Tuning a minibinder against an ArsR/SmtB family transcription factor

The surface this binder covers is a mix of helices and strands with a short loop, where several arginines sit among polar and hydrophobic side chains. It belongs to an ArsR/SmtB family transcription factor from Actinomycetota.

Target sequence: MSIVKTQIGNRLLDGVSEPPMDNDEAAELAELFQALGDPTRLRILSVLDTACIPVGAIAEATGLRQPAVSHHLRVLRDRGLVRPERRGAYIYYCASTEALRPAIDAARVLLGDRGPR

Starting binder, 75 residues: MHELLFDTEEEYEEFVELMRRVKEELGITDKEEFKNKVYDHLYYDLPDKVNEENEDEFNEEAEELGEELYKLIVQ

In silico complex, binder last:
Amino acid sequence: MSIVKTQIGNRLLDGVSEPPMDNDEAAELAELFQALGDPTRLRILSVLDTACIPVGAIAEATGLRQPAVSHHLRVLRDRGLVRPERRGAYIYYCASTEALRPAIDAARVLLGDRGPR
Amino acid sequence: MHELLFDTEEEYEEFVELMRRVKEELGITDKEEFKNKVYDHLYYDLPDKVNEENEDEFNEEAEELGEELYKLIVQ
């Protein structure tokens, strides 16, 4: 019979099956969740889900003034969630990764959505 | 003088020329539409000028610049 023990630092801890997440990784994830933890930013990201969108169109779709949209886009950009592109006279914003939608969908499960349907 | 927005007169002049091209490409005649484009392009061209600490001041300066450039380029 073998007993599985997990080493945390220099100690073995019964009942802990895995070491905790690395501290630097936890800090990075916390910053990412802070950027996502705003209703307005989530609505902006939902507009960007499948396409790059000009800033003016984001403002119209969300009902926000452009300074407010630009503020939220800056927060998202600083965390690598969106990227700007100049296309002629327009500034477009695009989601930086295809992983963003699955991450938000996974979070919806945590809200207590029904299981598989 | 828009020292928060531009470090040099050359940066300013390059931005003015950009906004002339934007005005021409889109045929903008409306003041608020033009000022919105000035704002959009400031956020893009000068990303290091806007941060959490100076955003309100940046917005004030951008509003003033938009008014000035509307008079210079569109009016």

All structures and binding outcomes here are computed, and none is measured in the lab.

The binder's second helix makes most of the contacts, spanning the target's helical Q66, P67, S70 and R74 and its strand residues P84 to R86, Y90 and I91. Helix 1 meets the target loop at A89, and helix 3 reaches target H71 and R74. Every change below is in the binder, and each variant starts from the best design so far.

1. H41Y+P47N. In helix 2, H41 lies against target R86, A89 and I91, hydrogen bonding to R86 and the A89 backbone. P47 only grazes target R77. The prediction is a setback. No reliable pose emerges, so the cause is open, though tyrosine may be too long to reproduce histidine's hydrogen bonds.

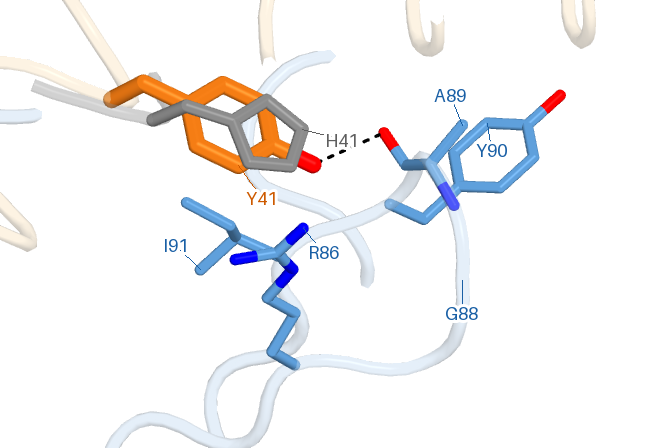
H41Y near target R86, A89 and I91, with the old side chain gray, the new one orange and target residues blue. Throughout, dashed lines are the polar contacts of just the one model drawn; some don't hold up in repeat predictions, and the text doesn't count them.

2. E25K+E55A. E25 in helix 1 touches target A89, while E55 in helix 3 hydrogen bonds to target H71 and forms a salt bridge with R74. This variant is predicted to bind far less strongly than the start. Its placement is uncertain, but removing two acids and adding a lysine plausibly suits an arginine-rich surface poorly.

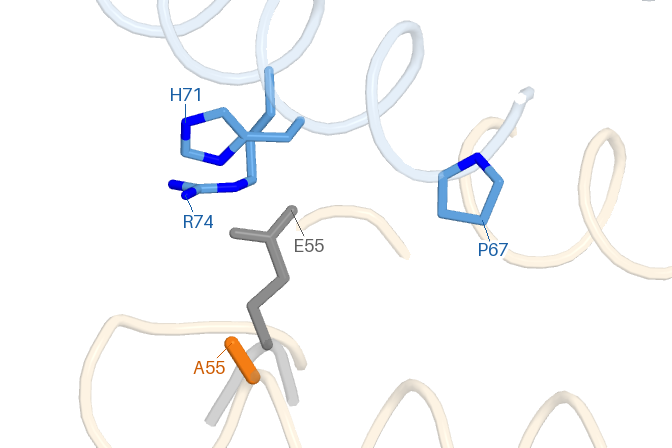
E55A overlaid on the earlier pose, with target P67, H71 and R74.

3. Y39R+V50I. Y39 in helix 2 rests on target P67 and S70, and loop residue V50 on target R74. The computed effect on binding is strongly favorable, and both changes are carried forward. The new side chains keep the same partners. Elsewhere, binder L18 now meets target R86, while target R77 gains packing from P47 and a backbone hydrogen bond with Y43. The binder may be seated more snugly, but neither change can be credited alone.

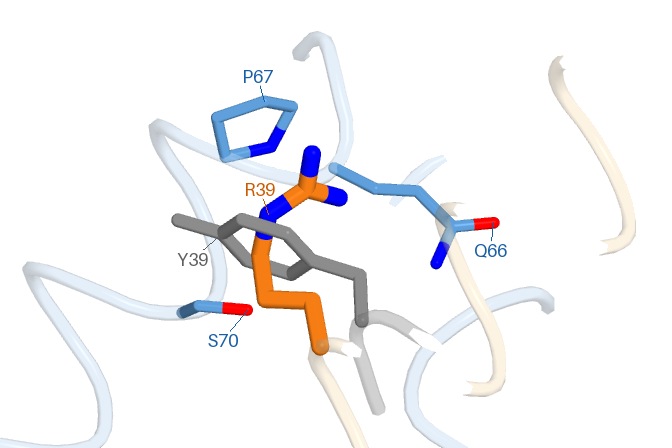
Y39R beside target Q66, P67 and S70.

4. E25M+Y44Q. E25 contacts target A89, and Y44 in helix 2 lies across the target's strands at P84, E85, R86 and I91. The modelled result is a large setback. There is no dependable pose to inspect, though glutamine would probably cover the strands less well than a broad aromatic ring.

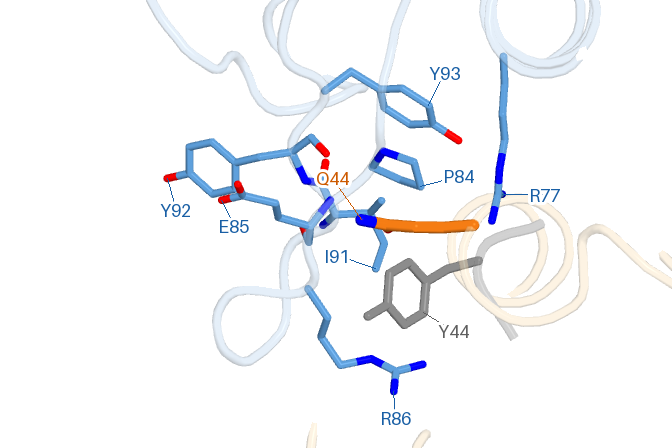
Y44Q overlaid on the earlier pose, with target P84, E85, R86 and I91.

5. Y43K+D45Q. In helix 2, Y43 touches target S70 and R74 and has the backbone hydrogen bond with R77, while D45 pairs with target R86. Predicted binding is far weaker than for the best design so far. The complex is too uncertain to read, but losing a salt bridge and putting a positive charge near target R74 could both hurt.

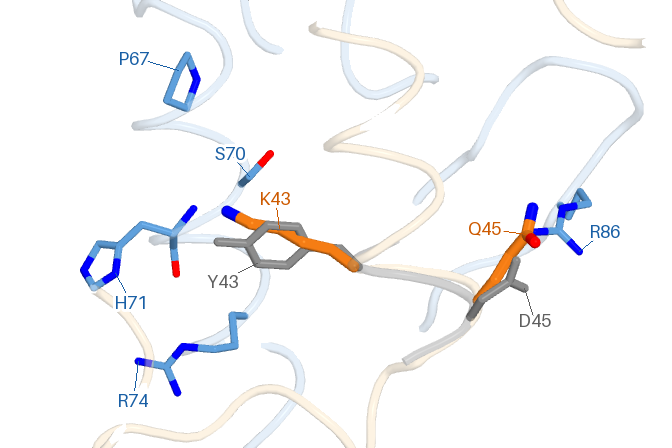
Y43K+D45Q overlaid on the earlier pose, with target S70, R74 and R86.

6. P47M+N51D. P47, late in helix 2, sits against target R77, and loop residue N51 just brushes target R74. The expected effect on binding is favorable, so both changes stay. M47 reaches both arginines, D51 remains marginal, and binder D48 gains a salt bridge to R77, although the L18 contact and Y43 backbone bond disappear. A longer side chain at 47, relief from proline's backbone constraint or the added negative charge could each help.

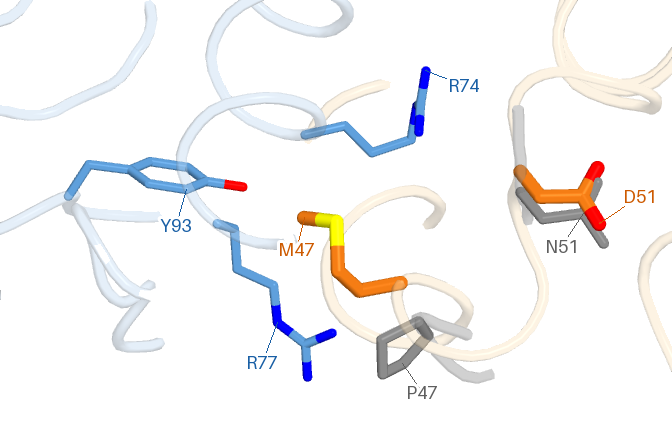
P47M+N51D with target R74, R77 and Y93.

7. E25F+E52G. E25 leans on target A89, and loop residue E52 hardly reaches target R74. The prediction comes out as a major setback. With no trustworthy pose, contacts cannot explain it. Lost negative charge and a floppier loop are both possibilities.

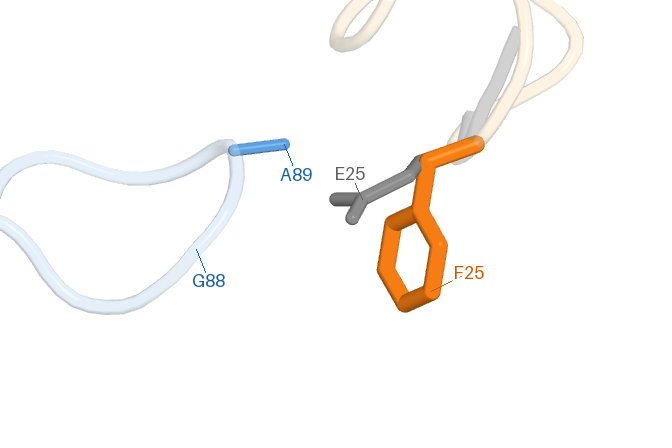
E25F overlaid on the earlier pose, with target G88 and A89.

8. L26F+Y44T. L26 in helix 1 nestles against target A89 and Y90, and Y44 covers the target's strands. The variant is modelled as binding much less strongly than the best design so far. Its position on the target is unresolved. Threonine may be too short to replace the ring, and phenylalanine may crowd the target loop.

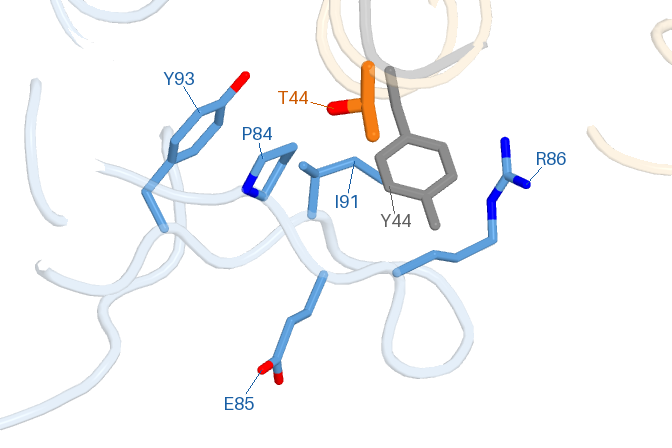
Y44T overlaid on the earlier pose, with target P84, E85, R86 and I91.

9. V22N+Y43L. V22 in helix 1 touches target A89, and Y43 at this stage touches target S70. The computed effect is strongly unfavorable. Both replacements keep those partners, and binder K37 gains a hydrogen bond to the A89 backbone. However, binder E25 leaves A89, and E55 stops packing against target R74. These modest shifts do not readily explain so large a drop.

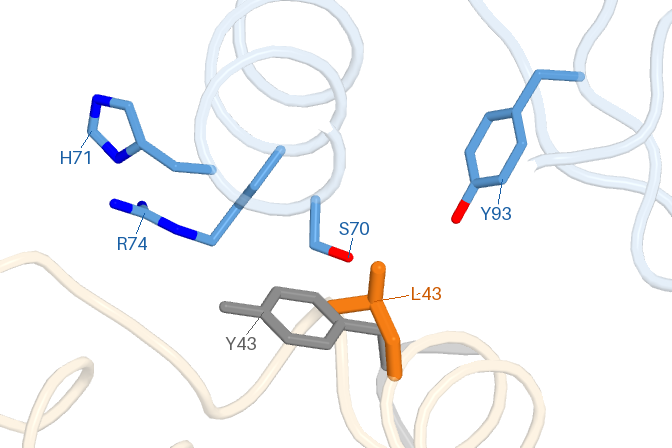
Y43L beside target S70, H71 and R74.

10. R39T+Y44D. R39 rests on target P67, and Y44 spans target P84 to R86 and I91. This is a large predicted setback. T39 makes no lasting contact, and D44 retains only I91. The hydrogen bond from H41 to target R86 and the salt bridge from D48 to target R77 also go. Shorter side chains seem to give up packing that extra negative charge cannot replace.

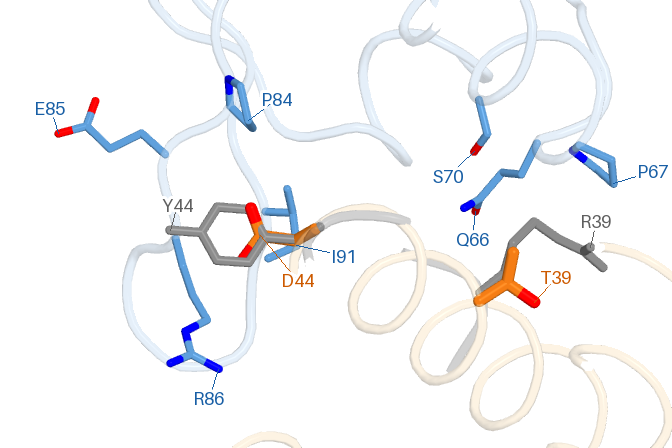
R39T+Y44D with target P67, P84, R86 and I91.

11. H41W+D48W. H41 hydrogen bonds to target R86 and the A89 backbone, while D48 in helix 2 pairs with target R77. Binding is expected to be weaker than for the best design so far. W41 preserves the packing and backbone bond but loses the bond to R86, and W48 finds no steady partner. Binder D45 also loses its bridge to R86, and Y44 leaves target E85. Bulk appears to be a poor substitute for these polar links.

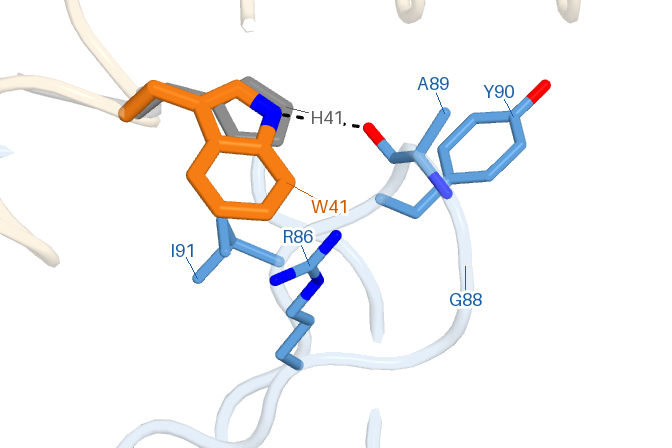
H41W among target R86, A89 and I91.

12. L26M+D48P. L26 contacts target A89 and Y90, and D48 bridges to target R77. The modelled effect is unfavorable. M26 keeps leucine's partners, whereas P48 has no persistent contact. The missing salt bridge is a likely cause, perhaps with helix strain from proline, though methionine could contribute.

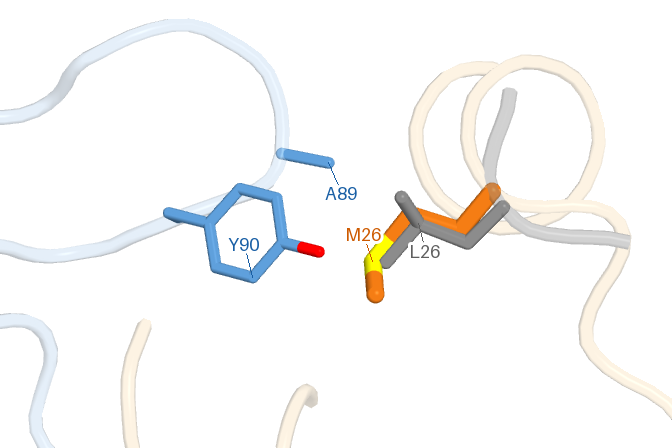
L26M against target A89 and Y90.

13. L18Y+Y43E. L18 in helix 1 skims target R86, and Y43 sits on target S70. Together they amount to a predicted setback. Y18 lies against R86 and hydrogen bonds to the target's G88 backbone, and E43 hydrogen bonds to S70. Those gains may be outweighed by losing the ring at 43, the E25 contact with target A89 and the D48 bridge to target R77.

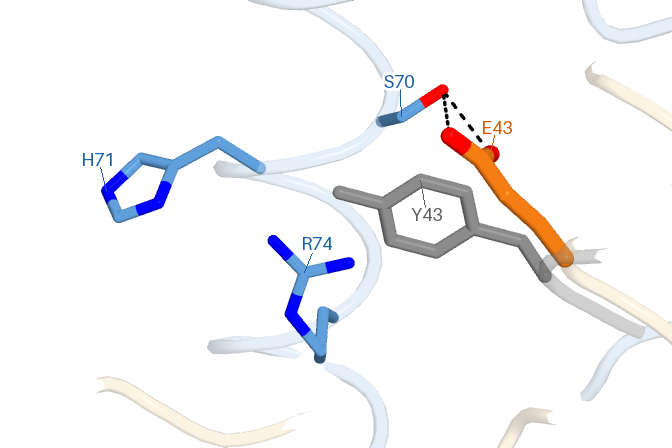
Y43E near target S70, H71 and R74.

14. H41Q+E52R. H41 sits among target R86, A89 and I91, and E52 is at the fringe of target R74. Computed binding falls far below that of the best design so far. Q41 only grazes R86 and I91, without either of histidine's hydrogen bonds, and binder D45 loses its bridge to R86. R52 stays peripheral. Glutamine probably lacks the shape this site needs, and the charge reversal may add repulsion.

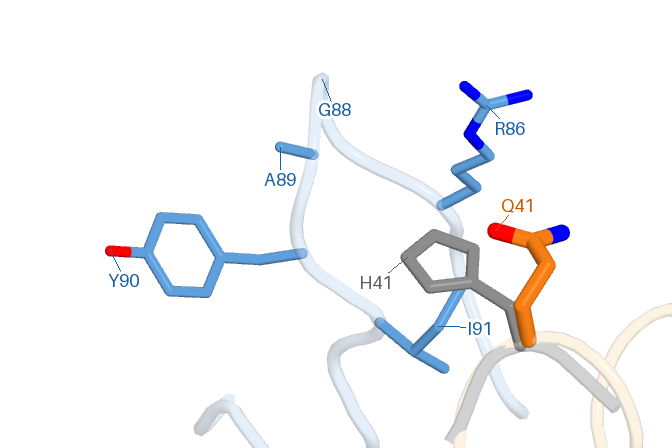
H41Q with target R86, A89 and I91.

15. R39Y+M47E. R39 touches target P67, and M47 lies along target R74 and R77. The predicted effect is favorable, and both changes are kept. E47 retains that packing while adding a salt bridge to R77 and a hydrogen bond to target Y93. The restored Y39 covers target Q66 and P67. Binder D40 gains packing with Q66 and Y43 a hydrogen bond to R74, while E55 loses its packing there. Glutamate's combination of reach and charge is a plausible reason, but the tyrosine may share the credit.

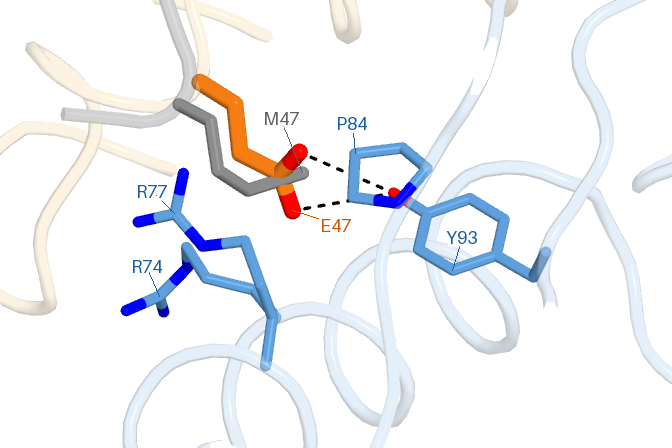
M47E with target R74, R77 and Y93.

16. L18E+E47P. L18 lightly touches target R86, and E47 engages target R74, R77 and Y93. The computed outcome is a large setback. E18 gains a salt bridge to R86, but P47 scarcely reaches R77. Binder Y39 and D40 lose packing with target Q66, as does H41 with R86. The new charge pair apparently cannot make up for these losses.

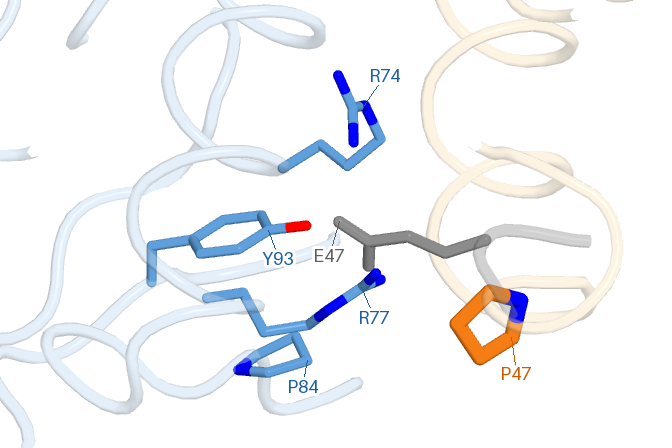
E47P beside target R74, R77 and Y93.

The best design overall is variant 15, which differs from the start by P47E+V50I+N51D. It is predicted to bind far better, with a confidently modelled interface.

Final sequence: MHELLFDTEEEYEEFVELMRRVKEELGITDKEEFKNKVYDHLYYDLEDKIDEENEDEFNEEAEELGEELYKLIVQ

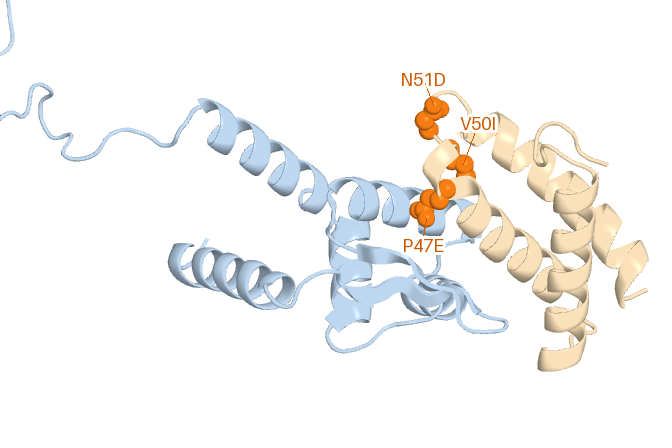
The final complex, with the target pale blue, the binder pale orange and side chains that differ from the start as orange spheres.

So what does this target want? Since changes always come in pairs, preferences at single positions are inferences. The predictions favor a second helix with rings at its core: H41 hydrogen bonding to target R86 and A89, Y44 covering the strands, and Y43 against target S70 and R74. Position 39 accommodates tyrosine or arginine over target P67. Around that core they favor acids, with D45 facing target R86, E47 and D48 facing R77, E52 and E55 facing R74, and D40 hydrogen bonding to Q66. Aliphatic side chains complete the fit, with V22 and L26 at target A89 and I50 at R74.

The predictions argue against replacing the rings at 41, 43 and 44, putting proline at 47 or 48, or stripping acids from the interface, including E25. They favor added negative charge where it also preserves the packing around it.